Researcher: The target is the S1 motif domain of polyribonucleotide nucleotidyltransferase from Acinetobacter baumannii, and the binder is an antibody Fv.

Target: GKIYDGKVIRIVEFGAFVNIMPGTDGLLHISQISNERIANVTDVLKEGQEVKVQVQDVDNRGRIKLTMK

Starting design: VH: QVQLVQSGAEVKKPGASVKVSCKAFGYEDAGYADHWVRQAPGQGLEWVGWIEEIENHTKYAQKFQGRVTMTRDTSISTAYMELSRLRSDDTAVYYCARLLVSSSGRIEYVWGQGTMVTVSS VL: DIQMTQSPSSVSASVGDRVTIACRASQDVSSFLNWYQQRPGKAPQLLIYAADTLQSGVPSRFSGSGSGTDFTLTINSLQPEDFATYYCQQSYRVPWTFGGGTKLEIK

Backbone model:
Amino acid sequence: GKIYDGKVIRIVEFGAFVNIMPGTDGLLHISQISNERIANVTDVLKEGQEVKVQVQDVDNRGRIKLTMK
Amino acid sequence: QVQLVQSGAEVKKPGASVKVSCKAFGYEDAGYADHWVRQAPGQGLEWVGWIEEIENHTKYAQKFQGRVTMTRDTSISTAYMELSRLRSDDTAVYYCARLLVSSSGRIEYVWGQGTMVTVSS
Amino acid sequence: DIQMTQSPSSVSASVGDRVTIACRASQDVSSFLNWYQQRPGKAPQLLIYAADTLQSGVPSRFSGSGSGTDFTLTINSLQPEDFATYYCQQSYRVPWTFGGGTKLEIK
Repeated sequence: GKIYDGKVIRIVEFGAFVNIMPGTDGLLHISQISNERIANVTDVLKEGQEVKVQVQDVDNRGRIKLTMK
Repeated sequence: QVQLVQSGAEVKKPGASVKVSCKAFGYEDAGYADHWVRQAPGQGLEWVGWIEEIENHTKYAQKFQGRVTMTRDTSISTAYMELSRLRSDDTAVYYCARLLVSSSGRIEYVWGQGTMVTVSS
Repeated sequence: DIQMTQSPSSVSASVGDRVTIACRASQDVSSFLNWYQQRPGKAPQLLIYAADTLQSGVPSRFSGSGSGTDFTLTINSLQPEDFATYYCQQSYRVPWTFGGGTKLEIK
């Protein structure tokens, strides 16, 4: 539930990897960026961009899922 | 290290379907998506589509929309591409490529060895 | 779709030569540009991603540069194992699109 000040470190086809604290990155999936449909991550985000995100979930492989919604 | 092994070559008649498998072997802690890319004999590389592991979303190149289905079976670490209503210009080597992303944001694409699909009457 | 134009289509060179290969995108792809090497009968292998970042295990004689629409792959001091076909590919938007390839042949 906590809101983090994150930084986009890498953009891939299905989302962005965002650093939320030292040594801790999560995946911001394209579906979690906006309530509006997004065709490409690069239409709305760029590497180095600061974003506000929340942790949505941690999957069974320990990967942190983030949301901007 | 991750290695991808694809199913063997196939010969099909026009109108048939083909399903190519791509099985991952070895240690994997950062895999996120499988891309499929084809290469017709003597030609360049053409993206067919991808399937991502997080929400099982797919996207297909427009020319394949309605003819291709990509799926995953995580219990056996295998991705599939099924292409229907084959025609002679679908003859190509079909590659799978798995996206790995490290915790530091480094990218790797691991490629399978390719599967030759020949479509002839 | 973003068209990728690669030049030259082939290069004839000798071991020890410096080779450059150009890639132009039809629109701005920022630094979302990859370079692949493909040896005959083999799958493509990633050499460079993000325009200038060498993949792990790739020799330092390979380098990439550029951003926006104009990109270059450079091979310094060509080695026998470098004779292959090279492709650029944009990852800025789906669909992925590839350049037409540059075949590097021994002179």

How does this design sit on the target?

Modeller: Every structure and outcome here comes from computation, with no laboratory measurement behind it. HC and LC mark the binder's heavy and light chains, each numbered sequentially; unprefixed residues are the target's.

HC Y32 lies across a hydrophobic patch formed by F14, F17 and L27. Nearby, HC H35, HC W50, HC Y109 and LC W96 surround E13. CDR-H2 reaches H29, CDR-H3 meets R10, and CDR-L3 runs along N40, T42 and D43. This is our first template, the design a candidate must beat to replace it.

Researcher: Suppose HC E52D goes into CDR-H2. What happens to binding?

Modeller: Probably little change at all. The shorter aspartate keeps the hydrogen bond to H29 but no longer reaches F14, suggesting that this position's contact with F14 is dispensable.

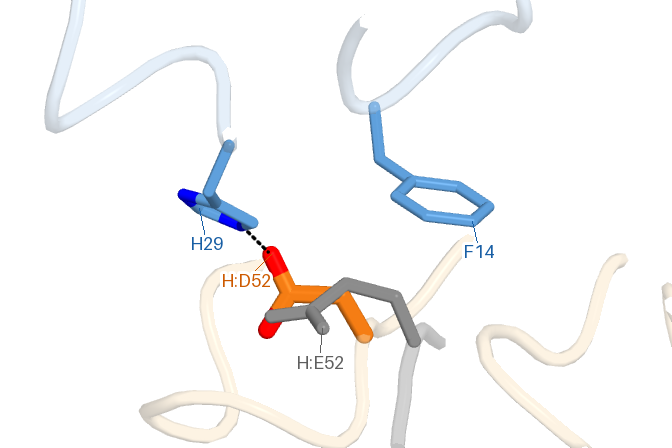
HC E52D near target F14 and H29, with the old side chain gray, the new one orange and target residues blue. These views use one predicted model apiece and draw its polar contacts as dashes; the text counts only contacts that most of the models share.

Researcher: How is binding affected by HC Y32M, in CDR-H1?

Modeller: It isn't, really, in the prediction. Tyrosine rests against F14, F17, L27 and R63, whereas methionine only grazes F14, and HC I54 also leaves L27. The contacts don't explain why those losses cost so little.

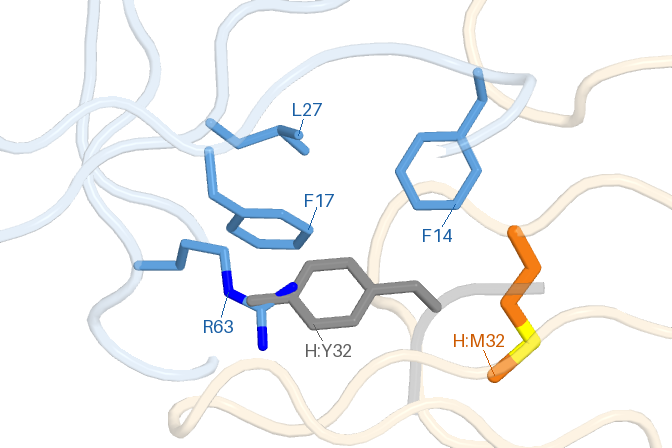
HC Y32M with target F14, F17, L27 and R63.

Researcher: Is LC R93Y, in CDR-L3, bad news for binding?

Modeller: No, the forecast is neutral. Tyrosine stays against N40 and replaces the salt bridge to D43 with packing and a hydrogen bond, which may compensate. Elsewhere, LC Y49 settles against R10, while HC K59 loses its hydrogen bond to the A39 backbone.

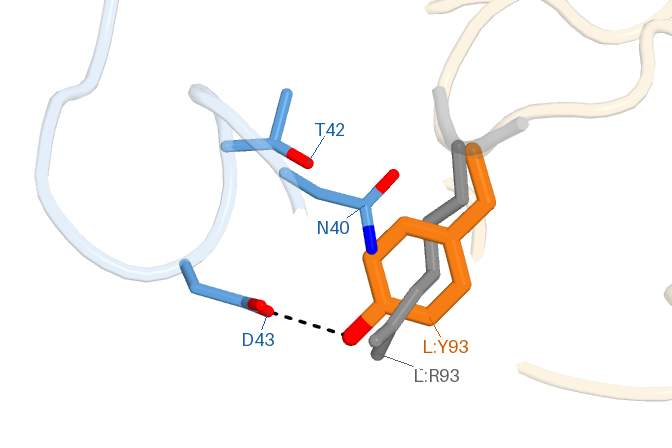
LC R93Y beside target N40, T42 and D43.

Researcher: Does LC R93K hold the target more firmly than the template does?

Modeller: No, about as firmly, as modelled. Lysine preserves the positive charge, the D43 salt bridge and the contact with N40, as suits a conservative swap. HC Y32 slips off L27 with no evident penalty.

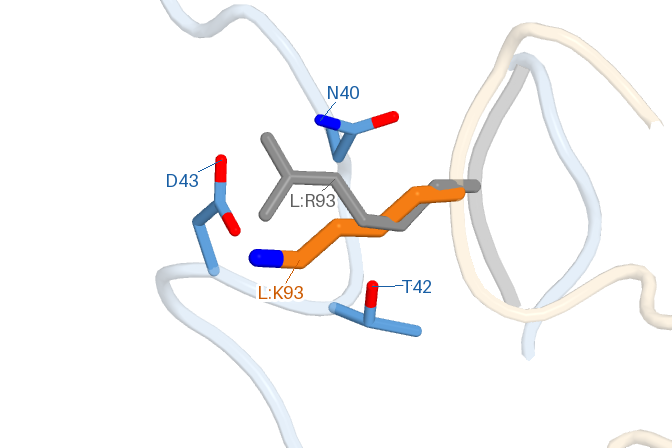
LC R93K beside target N40, T42 and D43.

Researcher: Suppose a candidate combines HC E52W/LC V94T. What follows?

Modeller: Binding would probably weaken greatly. In the template, HC E52 contacts F14 and H29, and the LC V94 backbone bonds to N40. This candidate has no reliable placement on the target. Tryptophan may crowd a site that accepts glutamate or aspartate, but neither swap is assessed alone.

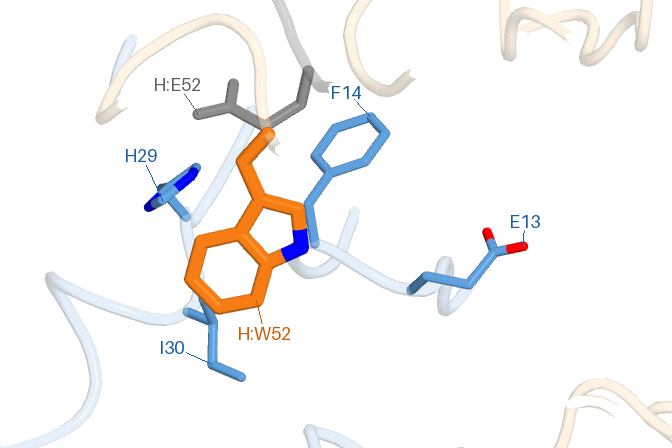
HC E52W with target E13, F14, H29 and I30.

Researcher: What does LC R93Y/W96K do to binding?

Modeller: The predicted effect is strongly negative, leaving the binding arrangement uncertain. Since LC R93Y alone is neutral, suspicion falls on LC W96K. That CDR-L3 tryptophan lies against E13 and hydrogen-bonds to it; a flexible lysine apparently cannot replace the ring, despite its complementary charge.

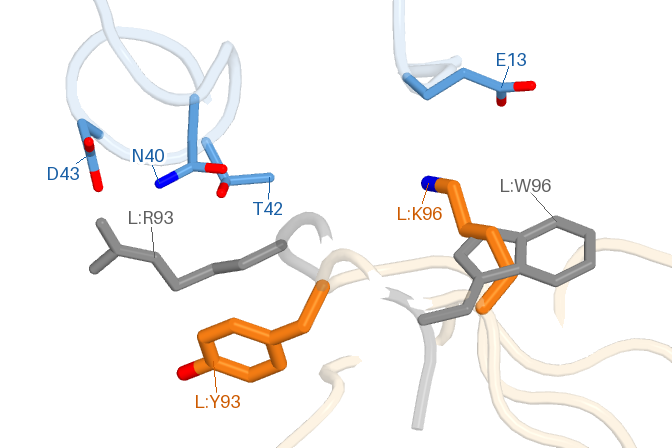
LC R93Y/W96K with target E13, N40, T42 and D43.

Researcher: Is HC I107A/Y109E, in CDR-H3, bad news?

Modeller: No, computed binding is about level, although the pose shifts. HC 107 leaves R10 for F17 and a backbone hydrogen bond to D25. HC 109 trades its E13 hydrogen bond for a salt bridge to R10. Other salt bridges form and break, so gains may offset losses.

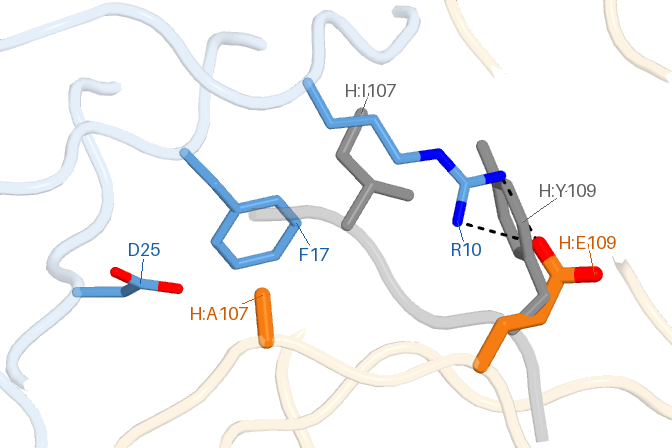
HC I107A/Y109E with target R10, F17 and D25, the old binder overlaid on the new pose.

Researcher: I'm curious whether HC Y109G/LC V94S gives a firmer hold.

Modeller: No, much the same hold is expected. Glycine gives up the hydrogen bond to E13, and HC Y32 withdraws from the hydrophobic patch. Serine keeps the bond to N40, which uses the binder's backbone and so need not depend on valine.

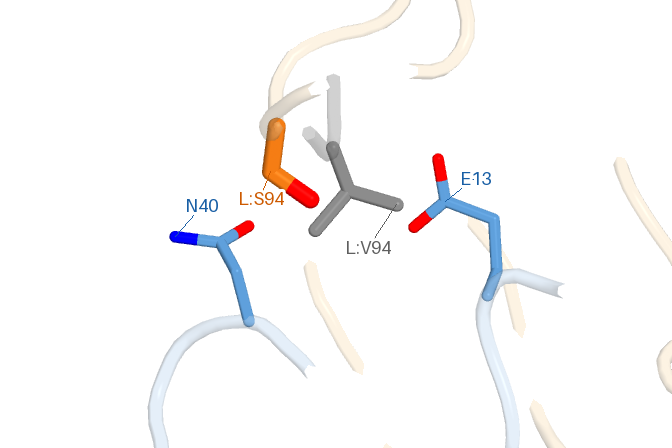
LC V94S with target E13 and N40.

Researcher: What if HC W50K is introduced into CDR-H2?

Modeller: Predicted binding falls sharply. Tryptophan presents a broad face to E13 and F14, and with lysine no dependable pose emerges. The likely lesson is that an opposite charge near E13 cannot make up for lost aromatic packing. The starting design remains the template.

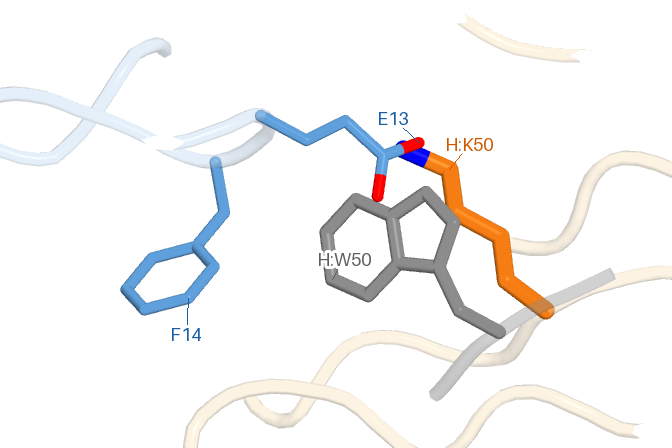
HC W50K beside target E13 and F14.

Researcher: How does binding respond to HC G31F, in CDR-H1?

Modeller: Positively, in the prediction, and this candidate becomes the template. Glycine offers only backbone hydrogen bonds to R61 and R63. Phenylalanine spreads over F14, F17, L27, R63 and K65, taking over the hydrophobic patch from HC Y32, while the HC A30 backbone bonds to R63. A ring at this position plausibly covers the patch better.

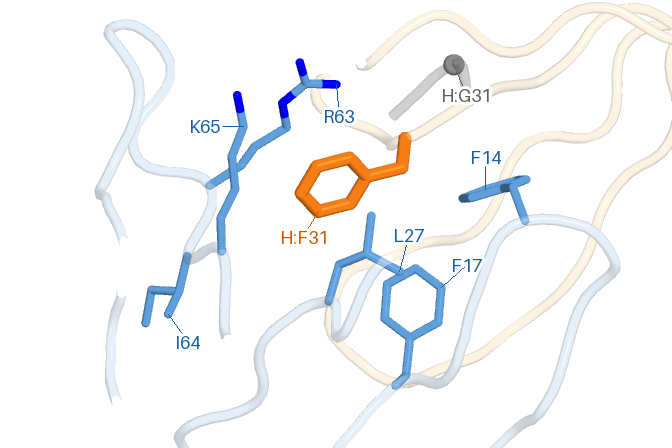
HC G31F with target F14, F17, L27, R63, I64 and K65, the old binder overlaid on the new pose.

Researcher: Is the framework swap LC Y49L bad news?

Modeller: Yes, modelled binding suffers. Tyrosine only brushes R10, leucine makes no lasting contact, and HC F31 loses touch with K65. These small changes hardly explain the drop, though the tyrosine might support neighbouring loops.

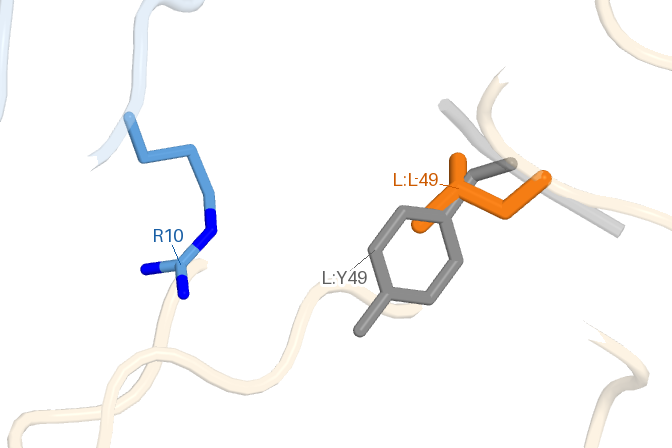
LC Y49L near target R10.

Researcher: Does HC S103T, in CDR-H3, leave the target more tightly bound?

Modeller: No, just as tightly, by the prediction. Serine and threonine both merely skim D25, so the added methyl group seems to have little to engage.

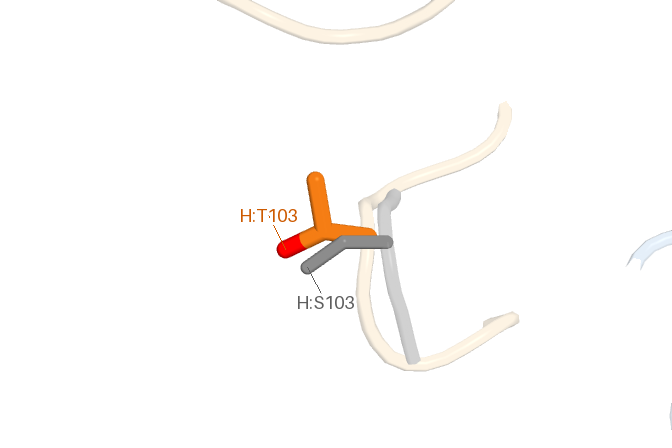
HC S103T, with no target residue close enough to be drawn.

Researcher: Suppose the template receives HC Y32Q/LC R93N. What happens?

Modeller: Binding would probably weaken. HC 32 only grazes F14, before and after. At LC 93, asparagine keeps the N40 contact and hydrogen-bonds to T42, but abandons D43. The tolerated lysine and tyrosine both engage D43, making that loss a plausible cause, although the HC swap could contribute.

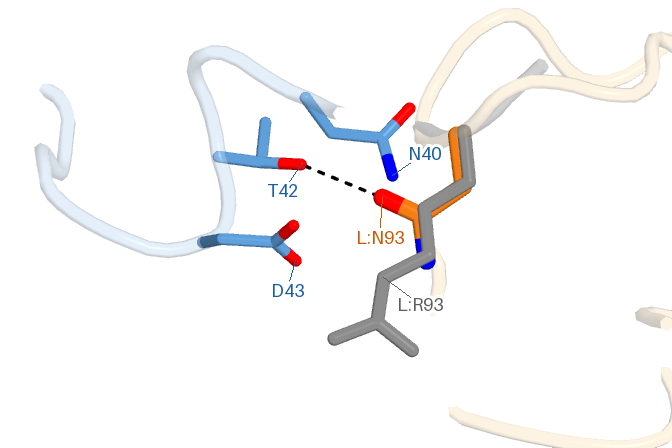
LC R93N beside target N40, T42 and D43.

Researcher: How is binding affected by HC G105D, in CDR-H3?

Modeller: Hardly at all, as computed. Glycine's backbone hydrogen bond to R10 disappears, and aspartate finds no stable partner. HC S104 may compensate by meeting I9 and making backbone bonds to R10 and D25, though the loop loses packing against V12.

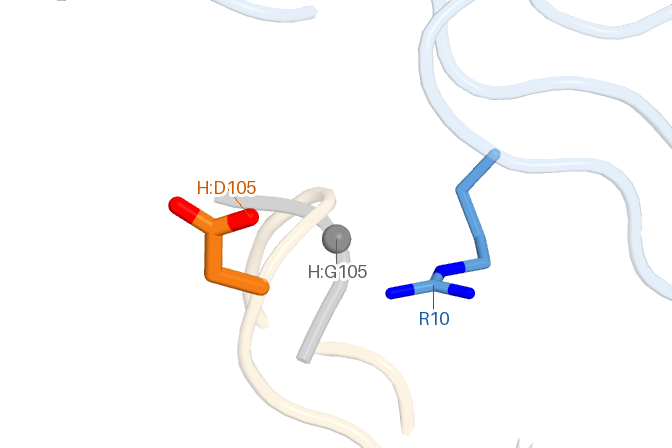
HC G105D near target R10.

Researcher: Is HC H57Y/G105L bad news for binding?

Modeller: No, good news: predicted binding rises, and both swaps join the template. In CDR-H2, histidine scarcely reaches H29, whereas tyrosine rests against H29 and I30. Leucine keeps the backbone bond to R10 and adds packing against I9, R10 and F17. Both cover more target surface, which may outweigh HC K59 approaching the similarly charged R37, but the credit cannot be divided.

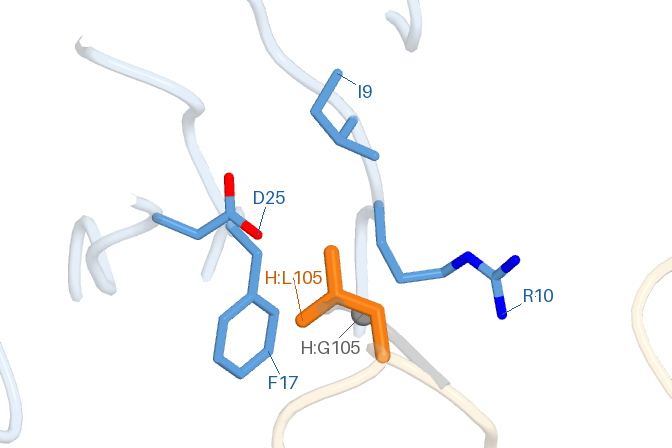
HC G105L with target I9, R10, F17 and D25.

Researcher: Would HC Y27F, in CDR-H1, hold the target more firmly?

Modeller: No, the expected hold is similar, so the tyrosine stays. Removing its hydroxyl ends a glancing contact with R61, while HC E53 picks up a salt bridge to that arginine.

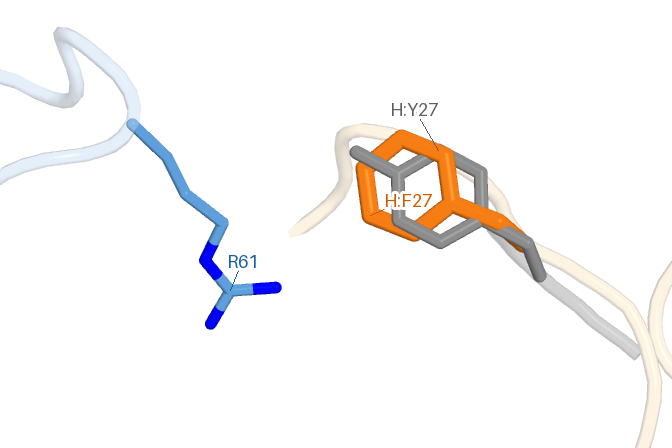
HC Y27F near target R61.

Researcher: Suppose LC W96F is introduced. What happens to binding?

Modeller: It would likely improve, and the swap is kept. Phenylalanine still lies against E13 but cannot hydrogen-bond to it. HC H35 now supplies such a bond, HC A33 also meets E13, and HC Y57 reaches R37. The smaller ring may let its neighbours settle closer while preserving an aromatic surface that lysine lacks.

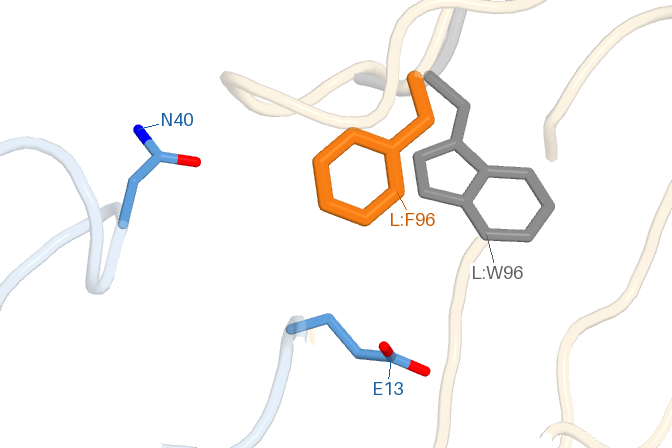
LC W96F with target E13 and N40.

Researcher: Which design comes out best overall?

Modeller: The one carrying HC G31F/H57Y/G105L and LC W96F. It is predicted to bind far better than the starting design, with a confidently modelled interface.

Its sequence: VH: QVQLVQSGAEVKKPGASVKVSCKAFGYEDAFYADHWVRQAPGQGLEWVGWIEEIENYTKYAQKFQGRVTMTRDTSISTAYMELSRLRSDDTAVYYCARLLVSSSLRIEYVWGQGTMVTVSS VL: DIQMTQSPSSVSASVGDRVTIACRASQDVSSFLNWYQQRPGKAPQLLIYAADTLQSGVPSRFSGSGSGTDFTLTINSLQPEDFATYYCQQSYRVPFTFGGGTKLEIK

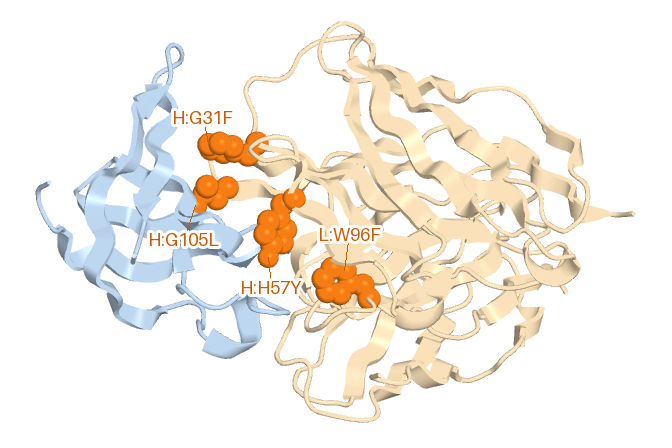
The whole final complex, with the target pale blue, the binder pale orange and side chains that differ from the start as orange spheres.

Researcher: So what does this target want from a binder?

Modeller: The predictions favor hydrophobic cover over F14, F17 and L27, supplied by phenylalanine at HC 31. They also favor, as a pair, tyrosine at HC 57 against H29 and I30, and leucine at HC 105 against I9, R10 and F17. Around E13 they prefer aromatic rings, tryptophan at HC 50 and phenylalanine at LC 96, with HC H35 providing a hydrogen bond.

Polar contacts allow more latitude. Either acidic side chain at HC 52 can bond to H29, and arginine, lysine or tyrosine at LC 93 can engage D43. Conservative swaps at HC 27 and HC 103 make little difference.

The predictions argue against lysine in place of either ring beside E13, and against leucine at LC 49. The combinations HC E52W/LC V94T and HC Y32Q/LC R93N are also best avoided, though neither penalty can be pinned on a single swap.